# Reading mutations in a minibinder against UPF0225 protein ENI24_12975

The target is UPF0225 protein ENI24_12975 from Gammaproteobacteria.

Target sequence: MNKLCPCSNDRLYQDCCQPFHTRKSDAQTAEQLMRSRYSAFVLADIDYLFDTLHPAQRQPNERSQLAATIYQTDWLGLTILDAKESEVEFVAFYQTEGIQQLHERSHFEYDDGKWFYVDGMMMKAIKLGRNEPCVCGSGKKLKHCHG

Starting binder sequence: VSSFLEIEIEFYDEKGRKFFISITRKGNRVLAIVEFEGELYIHKTTSLEEAKEFVKSVVREYSGDDDDYDYLFQ

However plausible they look, all structures and binding effects here are computed, not measured.

## 1. E8D and L31V

Q: What happens when E8D and L31V shorten two side chains on the binder's first and third strands?

A: Predicted binding is greatly improved, and both mutations are kept. The starting binder cannot be placed reliably on the target. Now D8 hydrogen-bonds to target Q65, and V31 rests against target Y71 and Q72. Compact valine may fit this helical surface better than leucine, though the two mutations' effects cannot be separated.

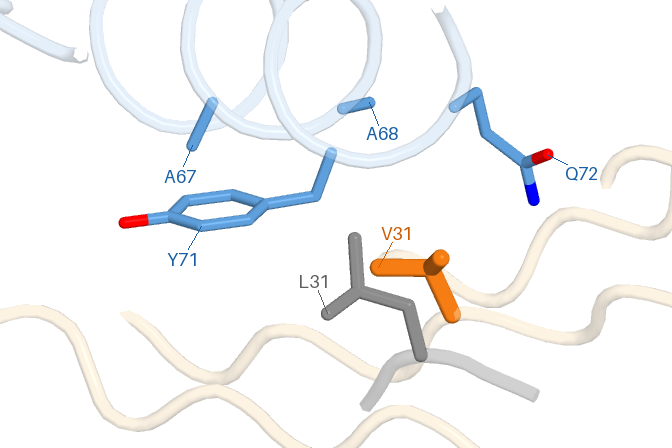
L31V beside target A67, A68, Y71 and Q72, with the old side chain gray, the new one orange and target residues blue. These views use one predicted model apiece and draw its polar contacts as dashes; some don't hold up in repeat predictions, and the text doesn't count them.

## 2. E6I and R29K

Q: How does the binder fare with E6I on strand 1 and R29K on strand 3?

A: The pair is expected to hurt badly and is dropped. E6 grazes target Q65, whereas I6 makes no lasting contact. K29 preserves the salt bridge to target D74 but loses arginine's hydrogen bonds to Y71 and Q72, so keeping the charge does not preserve every interaction.

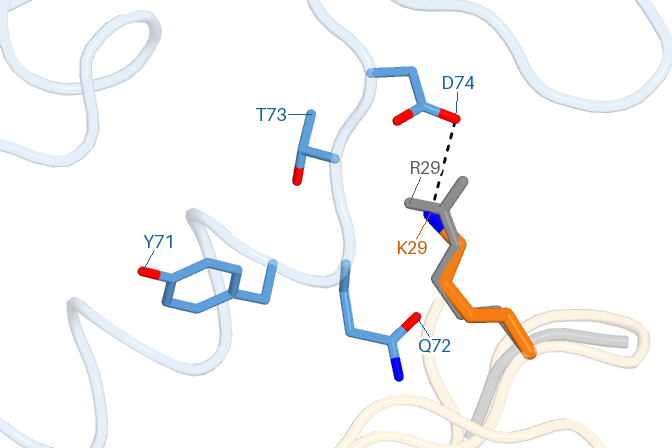
R29K with target Y71, Q72, T73 and D74.

## 3. G38S and K56E

Q: What do G38S in a binder loop and K56E in its helix do?

A: Predicted binding is essentially unchanged, and neither is kept. Both positions lack steady target contact before and after, which probably explains why even a charge reversal passes unnoticed.

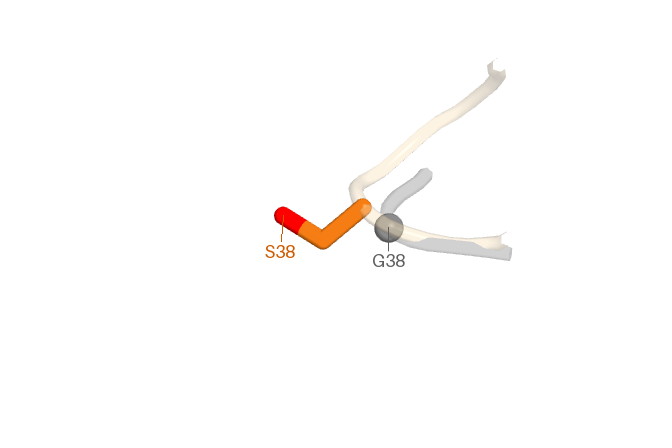
G38S, with no target residue near enough to draw.

## 4. S22I

Q: What follows from S22I on the binder's second strand?

A: Predicted binding is much improved, making this the best design so far. Serine only brushes target A68, while isoleucine lies against S64 and Q65 on the same helix. The larger, nonpolar side chain probably fills space that serine leaves open, and its branched shape suits a strand.

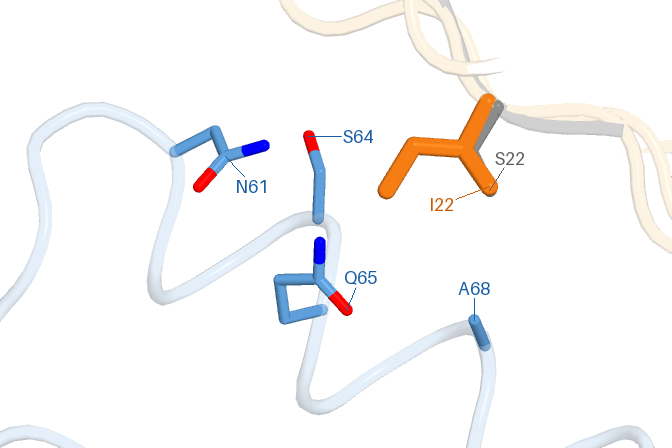
S22I with target N61, S64, Q65 and A68.

## 5. F4Y and T24V

Q: What if the binder gains a hydroxyl through F4Y and gives one up through T24V?

A: There is little change in predicted binding, so neither is adopted. Position 4 has no stable target contact either way. On strand 2, V24 keeps the packing and backbone hydrogen bond with target Q72 but lacks threonine's side-chain hydrogen bond. Binder L40 also leaves target I46. Neither lost interaction appears essential here.

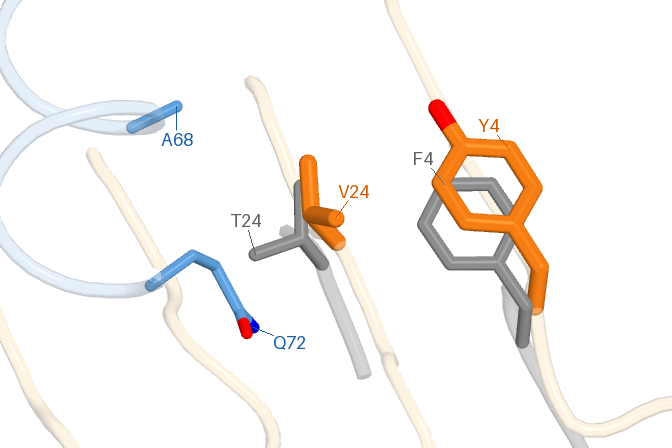
T24V and F4Y with target A68 and Q72.

## 6. R29K, V31Q and E35W

Q: How does the binder's third strand take R29K, V31Q and E35W together?

A: Predicted binding is sharply reduced, and the variant is discarded. No reliable complex emerges. In the best design so far, these positions reach target S64, Y71, Q72 and D74. Tryptophan may be unable to reproduce E35's hydrogen bonds to target S64, and glutamine may be too polar for valine's place, but the blame cannot be divided.

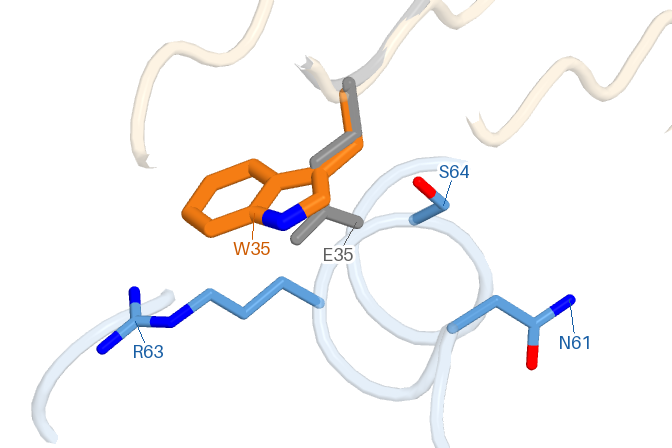
E35W, laid onto the earlier design's pose, with target N61, R63 and S64.

## 7. K26R and L40F

Q: What comes of enlarging two binder residues with K26R and L40F?

A: Predicted binding stays about level, and neither is retained. On strand 4, F40 keeps leucine's contacts with target I46 and R63 and adds A67. R26 trades lysine's packing against target Q72 for glancing contacts with Q72, T73 and Y94. Binder E6 gains a hydrogen bond to target Q65. Touching more residues need not improve a design.

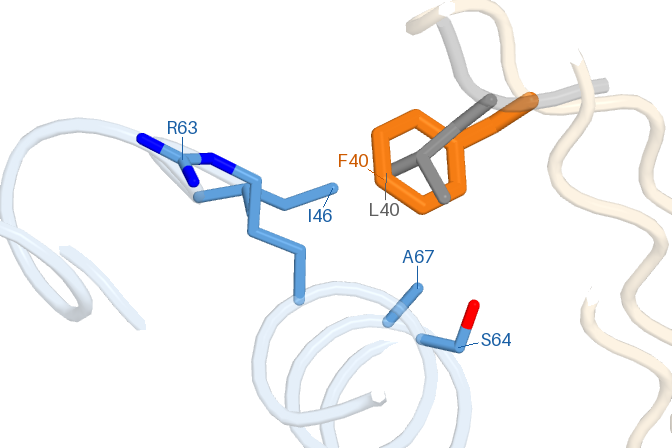
L40F with target I46, R63, S64 and A67.

## 8. F11Y, F20L and E35G

Q: What is the effect of combining F11Y, F20L and E35G in the binder's sheet?

A: They are expected to hurt greatly and are set aside. L20 still meets target N61 but loses phenylalanine's contact with P60. G35 gives up glutamate's hydrogen bonds to target S64, and glycine may also loosen the strand. Position 11 makes no steady target contact, so the other two are likelier causes.

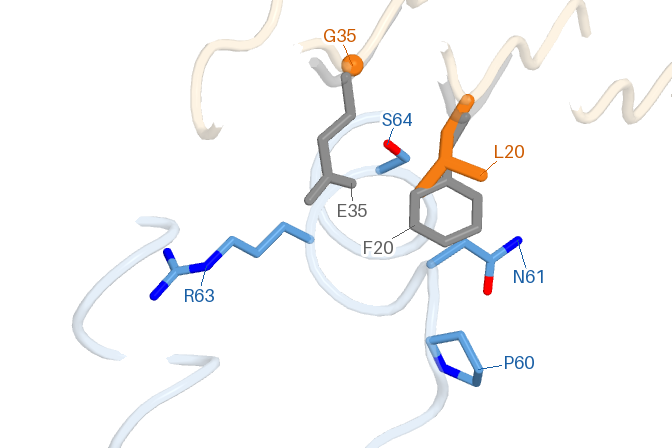
F20L and E35G with target P60, N61, R63 and S64.

## 9. T24I

Q: What does T24I, on the binder's second strand, do alone?

A: Predicted binding is reduced, so threonine stays. Isoleucine adds packing against target A68 and keeps the backbone hydrogen bond to Q72, but loses the side-chain one. Valine loses that bond too in variant 5, without evident cost, so isoleucine's extra bulk may be the difficulty in these surroundings.

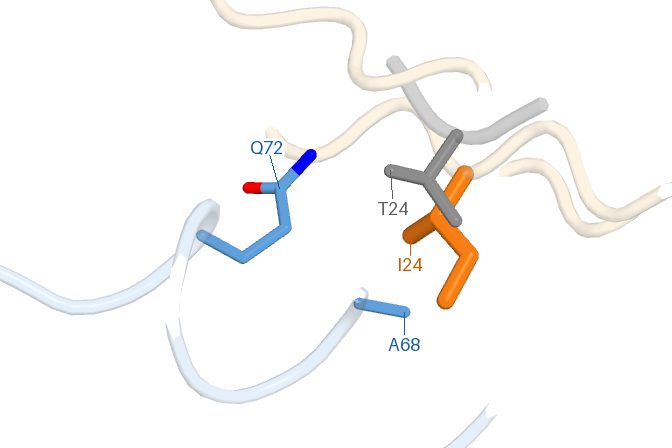
T24I with target A68 and Q72.

## 10. F20Q and V31Q

Q: How does the binder respond to two glutamines, F20Q and V31Q?

A: Predicted binding falls steeply, and the pair is rejected. F20 ordinarily covers target P60 and N61, while V31 meets target Y71 and Q72. With both replaced, the binder has no dependable placement. Polar amides are costly to bury without hydrogen-bond partners, which may make them poor substitutes at these sites.

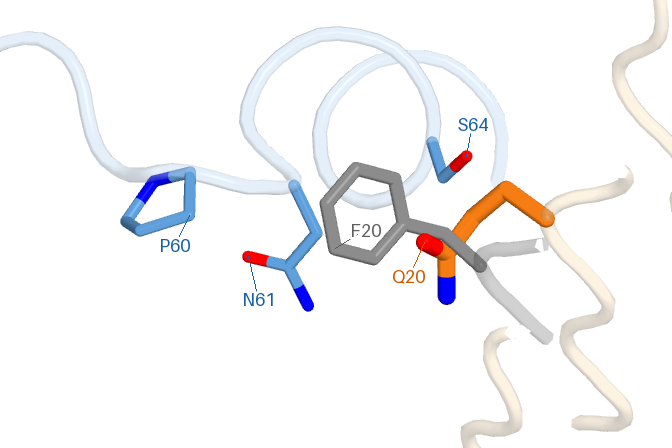
F20Q with target P60, N61 and S64.

## 11. T24I, V59I and D65N

Q: What happens when T24I comes with V59I in the binder's helix and D65N in a binder loop?

A: Predicted binding is greatly reduced, and none is kept. I24 touches target A68 and Q72 but forms none of threonine's hydrogen bonds. Binder D8 and R29 lose hydrogen bonds to target Q65 and Y71, respectively, although binder F4, E6 and I22 gain contacts. The other two mutations make no steady target contact, and the size of the drop is not fully explained.

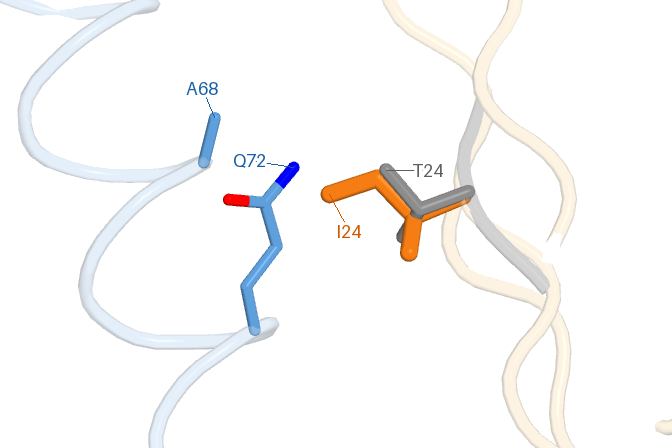
T24I with target A68 and Q72, the old binder laid onto the new pose.

## 12. I22V and I33F

Q: What if one binder isoleucine shrinks, I22V, while another grows, I33F?

A: The exchange is expected to hurt severely and is not adopted. The two isoleucines together cover target S64, Q65, A67 and A68, whereas the variant yields no trustworthy complex. Phenylalanine may crowd the helix at those alanines, valine may leave a gap, or both.

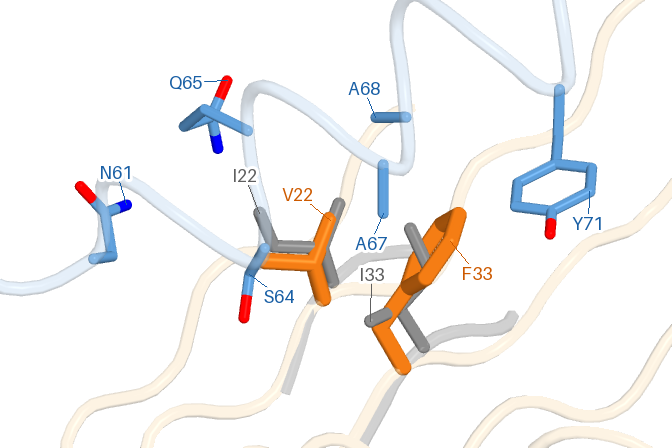
I33F and I22V with target N61, S64, Q65, A67, A68 and Y71.

## 13. T24H, I33V and E35Y

Q: Where do T24H, I33V and E35Y leave the binder?

A: Predicted binding is much reduced, so the best design so far stands. V33 reaches the same target residues as isoleucine. H24 loses the side-chain hydrogen bond to target Q72, and Y35 leans on target R63 instead of hydrogen-bonding to S64. Losing glutamate is a plausible cause, shared with variants 6 and 8, though not isolated.

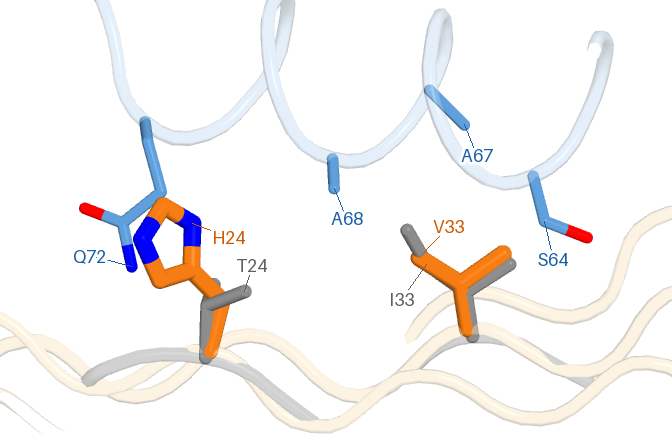
I33V and T24H with target S64, A67, A68 and Q72.

## 14. V31W

Q: What does a large aromatic side chain, V31W, do on the binder's third strand?

A: It strongly reduces predicted binding, and valine stays. W31 touches target Y71 but not Q72, and the binder shifts. Binder K26 gains a hydrogen bond and a salt bridge, but T24 and R29 lose backbone hydrogen bonds to the target. Tryptophan seems too bulky for this spot.

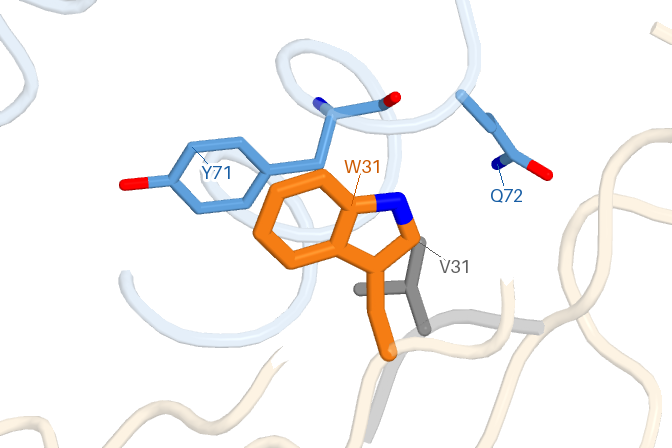
V31W with target Y71 and Q72.

## 15. E6R, K18P and T24I

Q: How does binder T24I behave alongside E6R and K18P?

A: Predicted binding is improved, and all three are carried forward. Where E6 only skims target Q65, the longer R6 hydrogen-bonds to both Q65 and Q72. I24 exchanges its position's hydrogen bonds for packing against target A68, which binder I22 now reaches too. Binder F4 and K26 gain interactions with target Q72, while binder D8 and R29 lose hydrogen bonds.

Since T24I alone is expected to hurt, arginine is the likeliest source of the gain. However, P18, which has no steady target contact, could act indirectly.

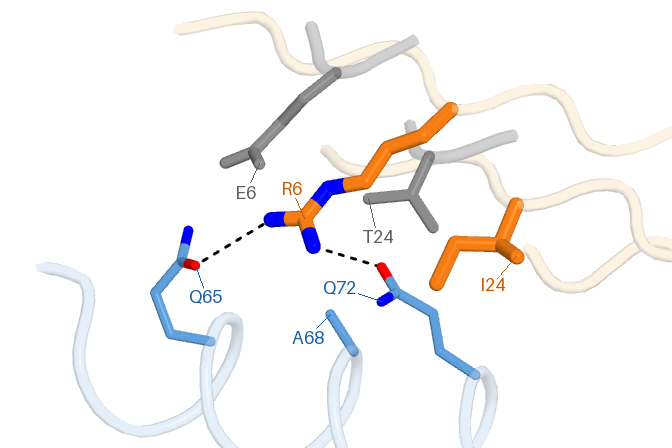
T24I and E6R with target Q65, A68 and Q72.

## 16. F4Y, R6E and V31L

Q: What results from F4Y plus two returns to the starting binder, R6E and V31L?

A: Predicted binding drops a long way, and the variant is dropped. E6 loses arginine's hydrogen bonds, Y4 only grazes target Q72, and binder I22 and I24 lose touch with target A68. L31 still meets target Y71. This fits a role for R6, although the larger leucine might also hold the sheet away.

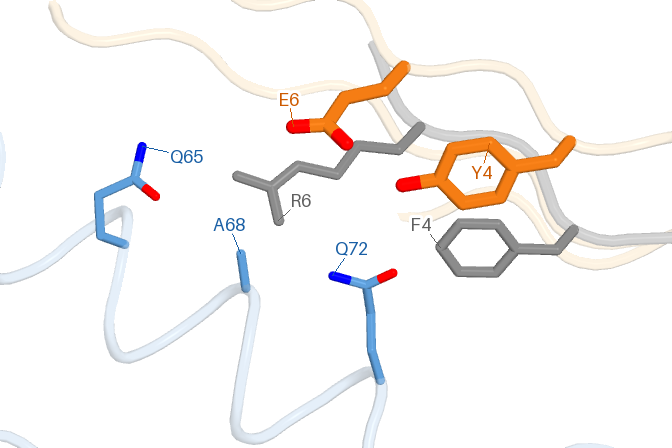
R6E and F4Y with target Q65, A68 and Q72.

## 17. L5R, E35A and V55A

Q: What do L5R and E35A in the binder's sheet do together with V55A in its helix?

A: They are expected to hurt, and none is kept. E35 lies along target N61, R63 and S64 and hydrogen-bonds to the latter two, whereas A35 merely rests against S64. Binder positions 5 and 55 make no lasting target contact, so glutamate's loss is the most direct explanation, though effects on the fold remain possible.

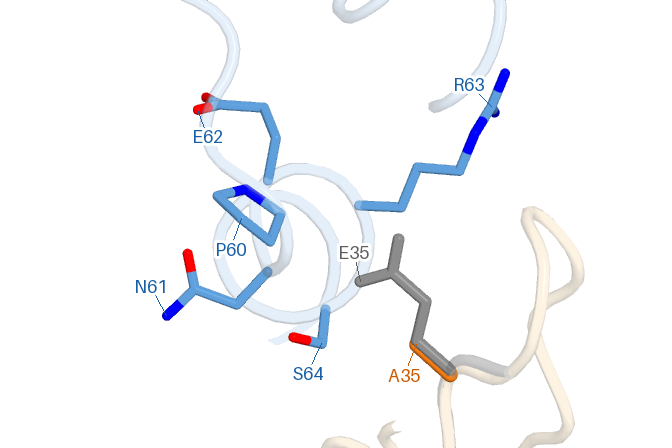
E35A with target P60, N61, E62, R63 and S64.

## What this target wants from a binder

The best design overall is variant 15, carrying E6R, E8D, K18P, S22I, T24I and L31V. Its interface is confidently modelled, and its predicted binding is greatly improved over the start.

Final binder sequence: VSSFLRIDIEFYDEKGRPFFIIIIRKGNRVVAIVEFEGELYIHKTTSLEEAKEFVKSVVREYSGDDDDYDYLFQ

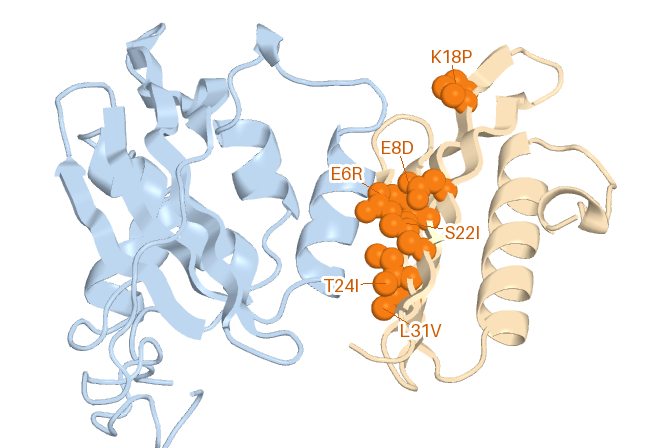
The whole final complex, with the target pale blue, the binder pale orange and side chains that differ from the start as orange spheres.

The predictions favor a sheet that lays branched, nonpolar side chains against the target helix from S64 to Q72. Binder I22, I24 and I33 gather around target A68, while binder V31, I42 and K44 meet target Y71. Isoleucine at position 22 has the clearest individual support, whereas at position 24 it is favored only alongside E6R and K18P. Binder F20 extends the packing to target P60 and N61, and binder L40 to target I46, R63 and S64.

Around this patch, the predictions favor polar side chains with enough reach: binder R6 for target Q65 and Q72, binder E35 for target R63 and S64, and binder K26 for target Q72 and D74.

They disfavor tryptophan at binder position 31. On the less direct evidence of combined mutations, they also argue against glutamine or leucine there, phenylalanine at binder position 33, and replacing F20 or E35.